# Mutating a nanobody against a bacterial peptide-binding protein

The target is a bacterial peptide ABC transporter substrate-binding protein, possibly a single domain of it.

Target sequence: MAVSIPESDWKKFRRLREVALERFCDRTLQEIAKLAADASSGLHQRYLKIYTLMQRRDREMGRAFDDPRRSWALQQLSVMYALGLLEVGELDAFTDKTREVVKFLSTR

Starting nanobody, numbered sequentially along the chain: QVQLVESGGGLVQPGGRLRLSCAASGFTFSNYAMQWYRQSPGTERELVAAIASDGDLTDYGDSVKGRFTISRDNAKTTVYLEMNSLKPEDTATYYCSAFNVDAQYWGRGTQVTVSS

The two are predicted to dock like this:
């Protein structure tokens, strides 16, 4: 038993990661569209808000998704969970150990 | 500014023991899980041990379980790694890391060499 994700959960993690990445991108693109359409802000302000949003979202993307490896997949899964990218029941497919570690790593 | 400063590394014979410390500053230590990673030349960095922000849960890599103990003192903002029954395979640079879902920070590392 290790801090690395169990082999039996590694394939599940990789599949869920792909889904979570699409959700993250969809959410971000919707945020961009909303900022671009906000007539209460001037054009330069909309540009700056979108620029700032993208910088923030890129940092989150890196933490949740970059360079997936077994030795830190549980950390990445915890970030995906904290960002609200996992639907009800998606953690249930993982072993009890994985769910416990995700809970422990998600505590702030 | 965030700082993680490891100490306690050195040269030790097989079967020996060492205690690593990592002094933390510049962030709210009690909000972070603390971790020890290690890396040998030519290998990938591996997670050795982790301890929850409140100290209630620990976990270890399979190769060190039963020999290493992670602990933390939130009042001193310090995390420790007690290493017993050291083997040549434990030779590596050991890195302290602070993790929560918002951020991860790294120390510069301390060298541990196990050789006869």

All structures and binding effects here are computed estimates that experiments would have to confirm.

## Round 1: L57Y

The L57Y variant is predicted to keep the binding strength of the starting design. The binder's Leu57, in CDR2, rests against target Phe104. Tyrosine preserves that contact and also packs against and hydrogen bonds to target Glu100, but the binder's Val101 loses its contact with target Arg108. Gain and loss may cancel, and leucine stays.

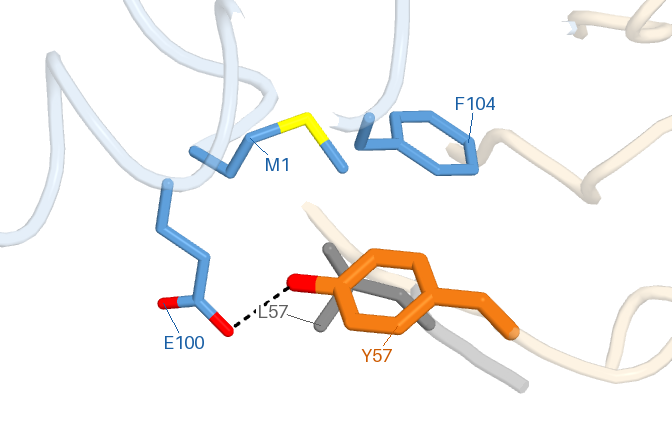
L57Y near target Met1, Glu100 and Phe104, with the old side chain gray, the new one orange and target residues blue. The close-ups each come from a single predicted structure, whose polar contacts are dashed; the text follows the consensus of the predictions, so the two can differ.

## Round 2: A50T

Computationally, the binder carrying A50T binds comparably to the starting design. Ala50 in CDR2 only grazes target Val3 and Phe104. Threonine extends that reach to target Leu105, but apparently too lightly to matter, so alanine is kept.

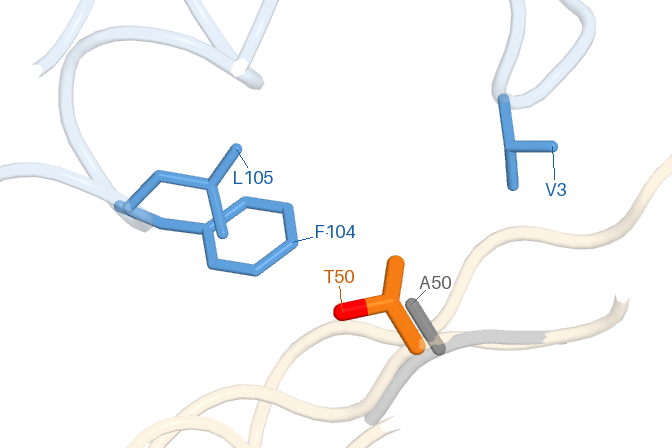
A50T beside target Val3, Phe104 and Leu105.

## Round 3: Q104W

With Q104W, predicted engagement of the target improves. The binder's Gln104, in CDR3, merely brushes target Arg63 and Gln75, whereas tryptophan packs against Trp72 and Gln75. The framework joins in: Tyr37 contacts target Ser71 and hydrogen bonds to its backbone, and Arg45 lies against target Trp72.

The binder's Asn100 gives up a backbone hydrogen bond to target Arg63, and its Val101 loses contact with target Arg108. The broad indole and the tighter framework fit probably outweigh these losses. This becomes the best design so far.

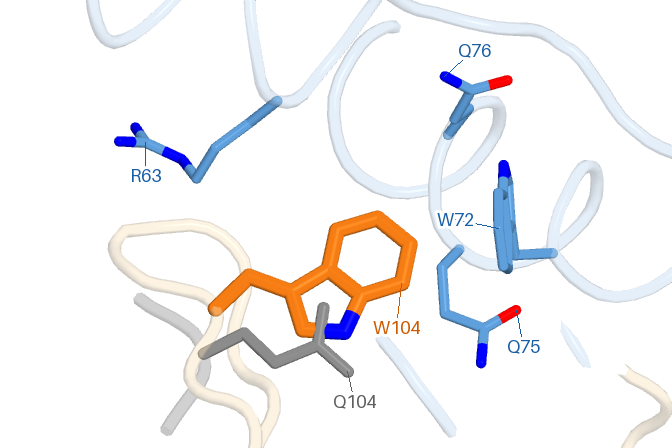
Q104W among target Arg63, Trp72, Gln75 and Gln76.

## Round 4: S53D

The modelled interaction of the S53D variant is about as strong as that of the best design so far. Ser53 in CDR2 sits at the edge of contact with target Arg108. Aspartate has the complementary charge, yet remains just as peripheral and forms no salt bridge. The binder's Tyr37 picks up packing against target Trp72 without a clear benefit, and the mutation is not retained.

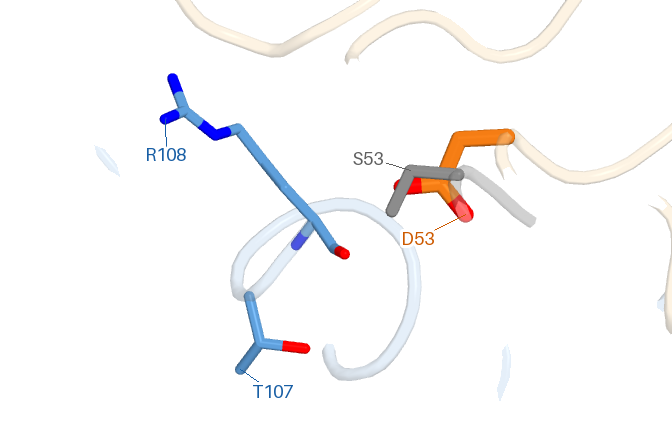
S53D near target Thr107 and Arg108.

## Round 5: W104Y

In the calculation, W104Y binds far less favorably than the best design so far. The binder's Trp104 lies against target Trp72 and Gln75, and with tyrosine there is no reliable docked arrangement to inspect. Being aromatic seems insufficient here, perhaps because a single ring cannot cover the same surface. Tryptophan stays.

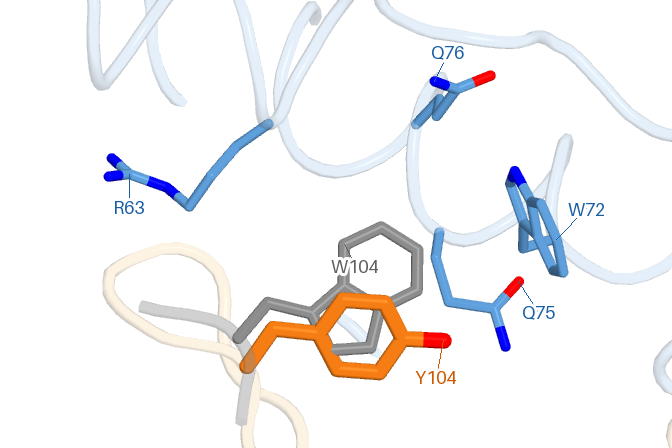
W104Y with target Arg63, Trp72, Gln75 and Gln76.

## Round 6: D59M

D59M reduces predicted target engagement relative to the best design so far. Asp59 in CDR2 contacts target Met1 and Val3. Methionine keeps these and reaches the target's Val101 and Phe104, while the binder's Gln35 gains a hydrogen bond to target Gln75. The richer contacts do not explain the decline, though losing the negative charge might. Aspartate is retained.

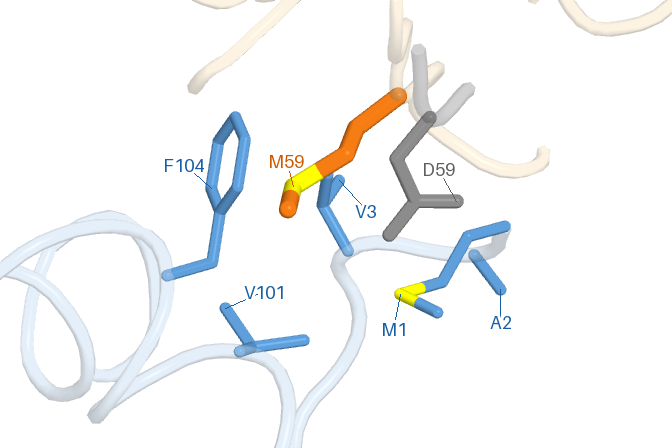
D59M near target Met1, Ala2, Val3, Val101 and Phe104.

## Round 7: A33V

The A33V variant is expected to match the strength of the best design so far. Ala33 in CDR1 has no consistent contact with the target, and valine just skims target Met1, Phe104 and Leu105. The extra methyl groups seem to fit without burying much surface, and alanine remains.

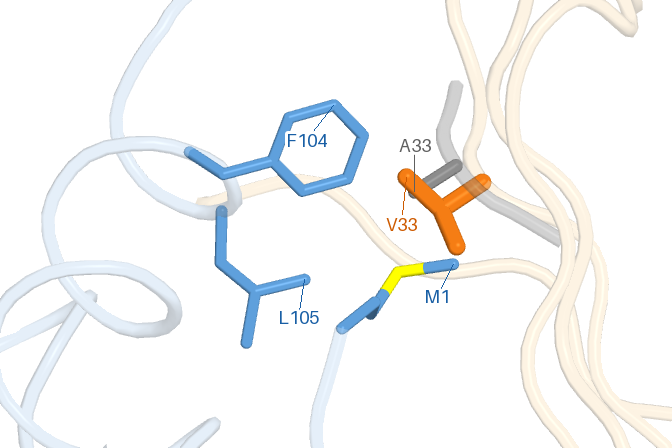
A33V near target Met1, Phe104 and Leu105.

## Round 8: A52P/L57R/F99M

The binder carrying A52P/L57R/F99M is computed to bind far more weakly than the best design so far. Ala52 and Leu57 in CDR2 both rest on target Phe104, and Phe99 in CDR3 packs against target Gln75, Val79 and Leu105. The variant cannot be placed on the target with confidence.

Proline constrains the backbone, arginine brings charge to a nonpolar contact, and methionine removes a flat ring. Any of these could be responsible, and none is carried forward.

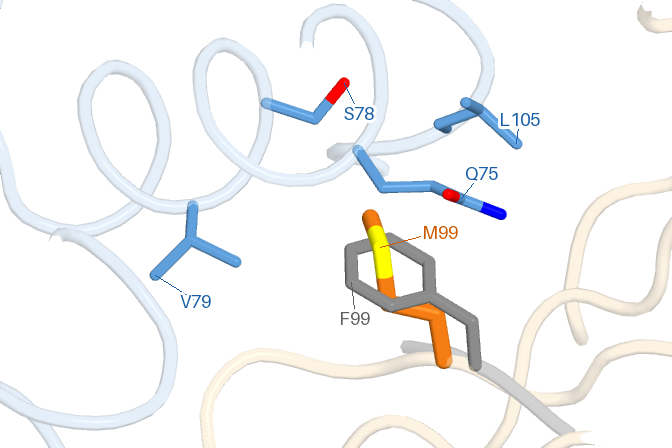
The F99M mutation with target Gln75, Ser78, Val79 and Leu105.

## Round 9: D59N

Predicted engagement falls with D59N. The binder's Asp59 touches target Met1 and Val3, while asparagine holds only Val3. Since the two side chains are nearly the same shape, this result and the methionine one together suggest that the carboxylate matters. Attraction to the nearby amino terminus of the modelled target is one possibility, although no salt bridge is seen. Asp59 stays.

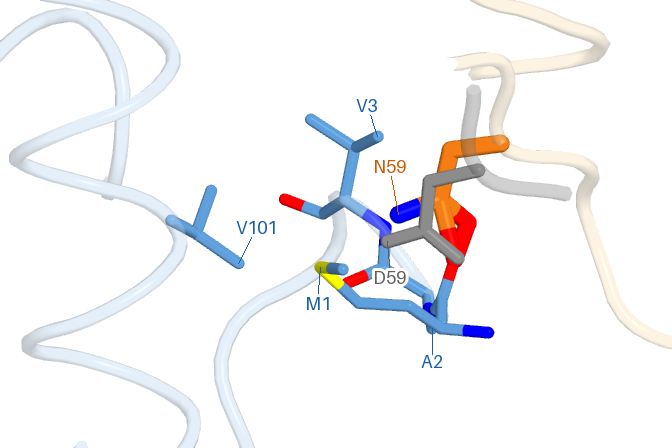
D59N near target Met1, Ala2, Val3 and Val101.

## Round 10: F99H

The F99H variant loses a great deal of predicted strength against the best design so far. The binder's Phe99 sits against target Gln75, Val79 and Leu105, and histidine yields no trustworthy complex. Its smaller, more polar ring is probably a poor partner for this largely hydrophobic helical surface. Phenylalanine is kept.

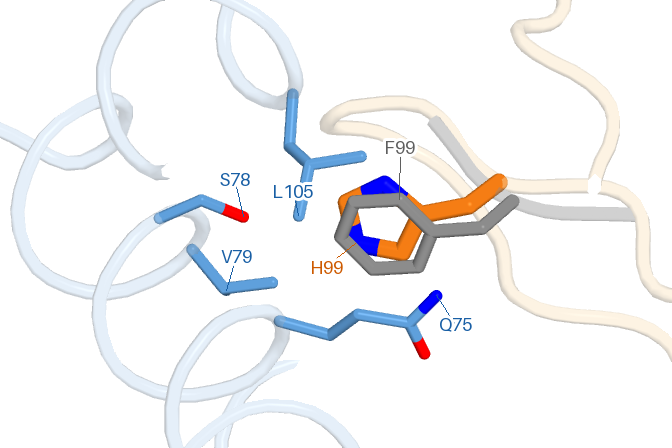
F99H with target Gln75, Ser78, Val79 and Leu105.

## Round 11: W104I

Computationally, W104I compares very unfavorably with the best design so far. Replacing the binder's indole, which packs on target Trp72 and Gln75, leaves the binding mode uncertain. Glutamine, tyrosine and isoleucine all rank below tryptophan, so the site appears to reward a large, flat surface more than hydrophobicity alone. Trp104 remains.

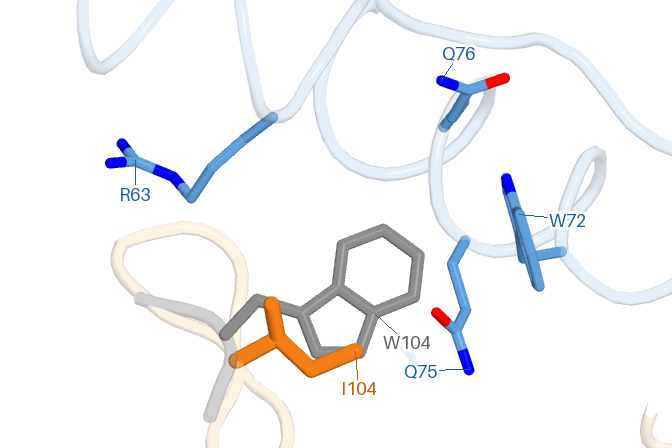
W104I with target Arg63, Trp72, Gln75 and Gln76.

## Round 12: L57V/D59L/A103Y

L57V/D59L/A103Y sharply reduces modelled engagement. In CDR2, Val57 still packs against target Phe104, but Leu59 trades aspartate's contacts with target Met1 and Val3 for a glancing approach to the target's Val3 and Val101. In CDR3, Tyr103 only brushes target Arg63, as alanine does.

Elsewhere, the binder's Tyr37 loses packing against target Ser71, and its Val101 against target Ser78. The decline fits the other replacements of Asp59 but cannot be assigned to one mutation, and all three are dropped.

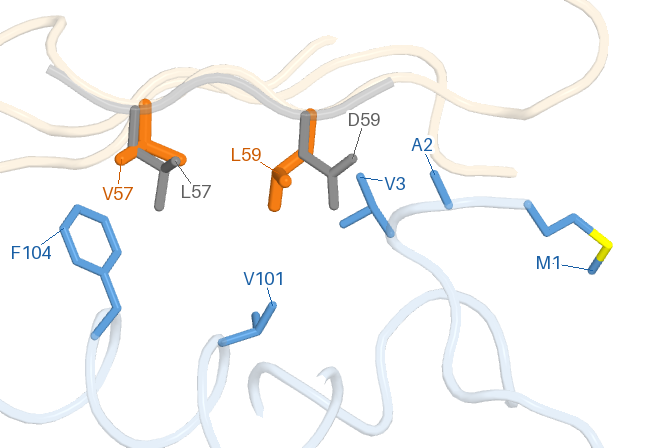
D59L and L57V near target Met1, Ala2, Val3, Val101 and Phe104.

## Round 13: D59W

The interaction of the D59W variant is predicted to be far weaker than that of the best design so far. No dependable complex emerges to compare with the contacts that the binder's Asp59 makes to target Met1 and Val3. Tryptophan removes the charge, like the other replacements here, and its bulk may also crowd the start of the target chain. Aspartate stays.

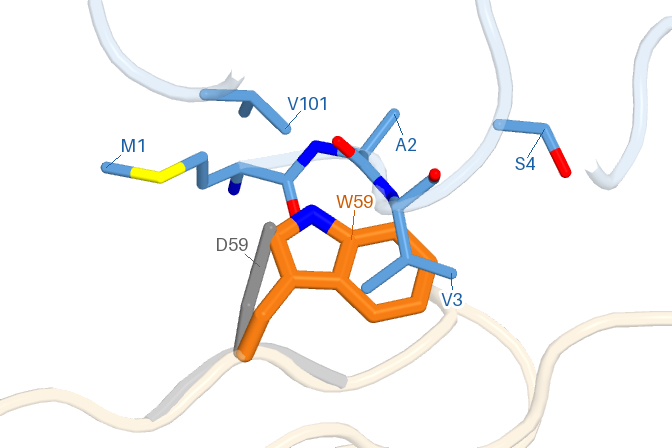
D59W laid onto the earlier design's pose, near target Met1, Ala2, Val3, Ser4 and Val101.

## Round 14: A33L/L57F/F99Y

The binder carrying A33L/L57F/F99Y is computed to bind much less favorably than the best design so far, and its position on the target is unresolved. All three side chains grow: one with no stable contact, one resting on target Phe104, and one against target Gln75, Val79 and Leu105. A hydroxyl at binder position 99 could be costly on that surface, but crowding from the other mutations is also possible. None is kept.

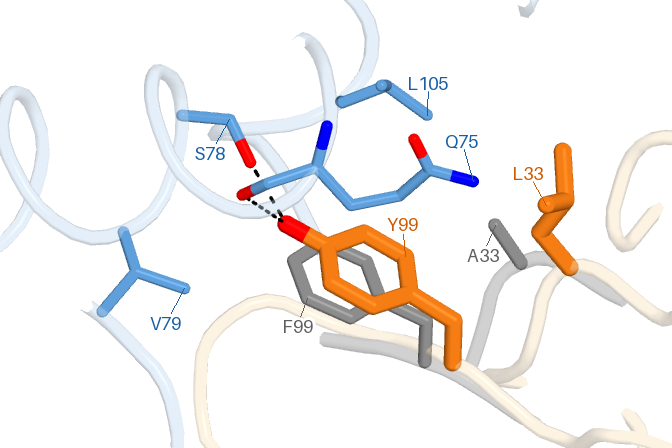
F99Y and A33L with target Gln75, Ser78, Val79 and Leu105.

## Round 15: A52S/D102R/A103G

A52S/D102R/A103G improves predicted engagement over the best design so far. Ser52 in CDR2 keeps alanine's contact with target Phe104. In CDR3, Arg102 preserves the backbone hydrogen bond that aspartate makes to target Arg63 and adds a hydrogen bond to the backbone of target Arg108. Gly103, like alanine, hardly reaches target Arg63, but the binder's Trp104 now packs against that residue.

Arginine's length and glycine's flexibility may help the loop settle, though their contributions cannot be separated from each other or from serine's. All three mutations are carried forward.

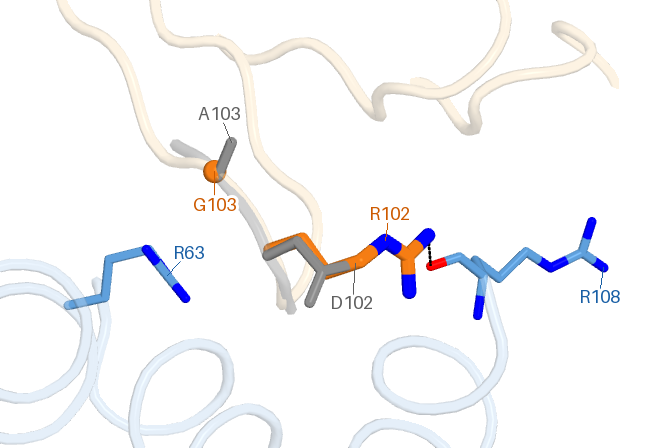
D102R and A103G near target Arg63 and Arg108.

## Round 16: S52T/F99Q/G103D

The S52T/F99Q/G103D variant loses much of the predicted strength of the best design so far and has no convincing docked structure. Threonine adds a branch beside target Phe104, glutamine replaces the ring against target Gln75, Val79 and Leu105, and aspartate restricts the backbone near target Arg63. The histidine result makes the loss of the binder's Phe99 a likely contributor, but it is not isolated here. The set is discarded.

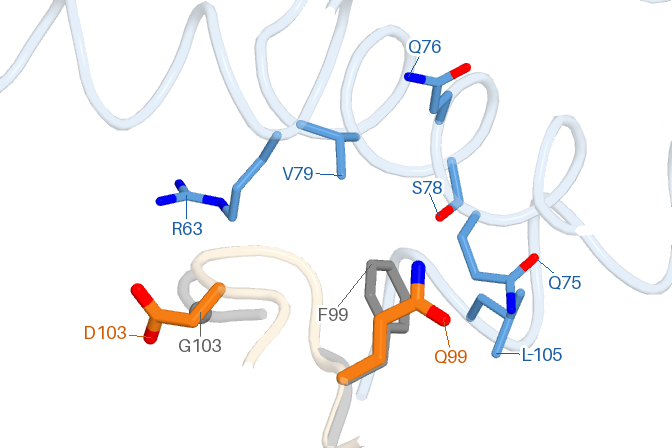
F99Q and G103D laid onto the earlier design's pose, with target Arg63, Gln75, Gln76, Ser78, Val79 and Leu105.

## Round 17: S52D

In the calculation, S52D binds less favorably than the best design so far. The binder's Ser52 packs against target Phe104, whereas aspartate makes no lasting contact. Alanine and serine both fit here, which suggests that the aromatic ring suits a small, neutral neighbor better than a carboxylate that needs water. Serine is retained.

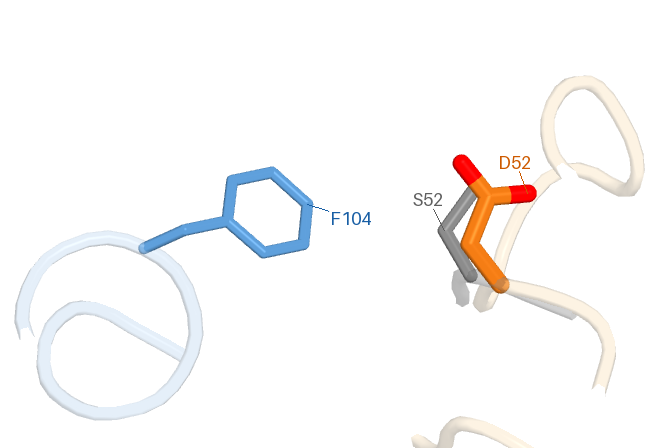
S52D beside target Phe104.

## Round 18: S53D

This time S53D increases predicted engagement relative to the best design so far. The binder's Ser53 has no persistent target contact, while aspartate forms a salt bridge with target Arg108.

The same mutation makes little difference in round 4, so the intervening A52S/D102R/A103G changes appear to matter. Perhaps the hydrogen bond from the binder's Arg102 holds target Arg108 within reach, or removing Asp102 eliminates a competing carboxylate. The mutation is kept.

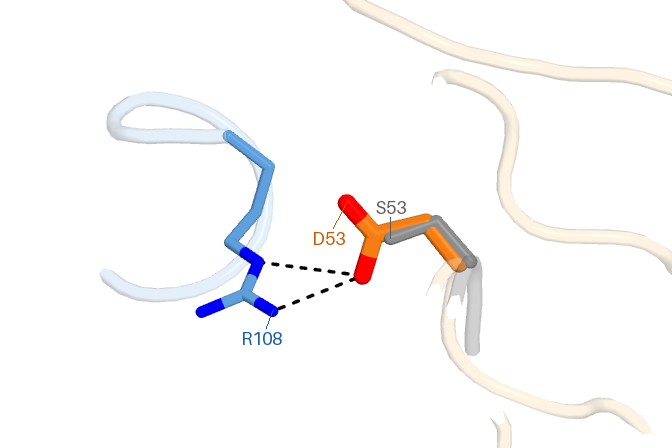
S53D beside target Arg108.

## The final design

The best design overall carries A52S/S53D/D102R/A103G/Q104W. It is predicted to bind far better than the starting nanobody, with moderate confidence in the modelled interface.

Final sequence: QVQLVESGGGLVQPGGRLRLSCAASGFTFSNYAMQWYRQSPGTERELVAAISDDGDLTDYGDSVKGRFTISRDNAKTTVYLEMNSLKPEDTATYYCSAFNVRGWYWGRGTQVTVSS

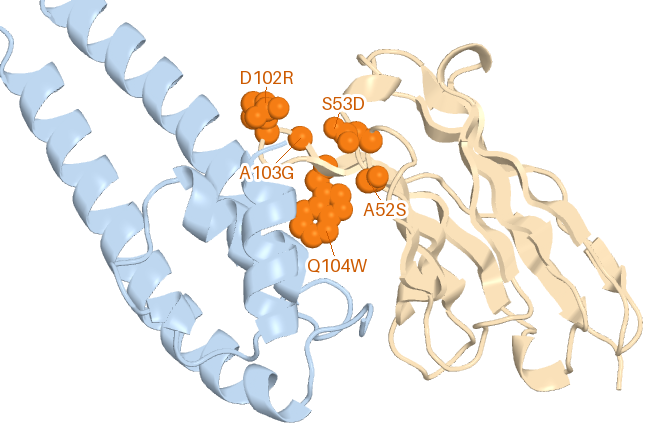
The whole final complex, with the target pale blue, the binder pale orange and side chains that differ from the start as orange spheres.

## What this target wants from a binder

The predictions favor two aromatic anchors in CDR3: Phe99 against target Gln75, Val79 and Leu105, and Trp104 against target Arg63, Trp72, Gln75 and Gln76. Between them, the binder's Val101 packs on target Ser78, Val79 and Ala82, and both it and Arg102 make backbone hydrogen bonds to target Arg63. Arg102 also bonds to the backbone of target Arg108, and is favored as part of a set with Gly103 and Ser52.

In CDR2, the models prefer a small, neutral residue at 52 and leucine or tyrosine at 57 against target Phe104, with aspartate at 59 beside target Val3. Asp53 and Asp54 form salt bridges with target Arg108, although Asp53 helps only in the later background.

The framework contributes too. Its Tyr37, Arg45 and Trp106 gather around target Trp72, with Tyr37 also hydrogen bonding to target Ser71 and Gln75. Binder Glu44 pairs with target Arg69, and binder Leu47 rests on target Val3.

The predictions argue against smaller side chains at binder position 104, replacing Phe99, neutralizing Asp59 or placing an acid at 52. Modest extra bulk at 33 or 50 brings no expected gain.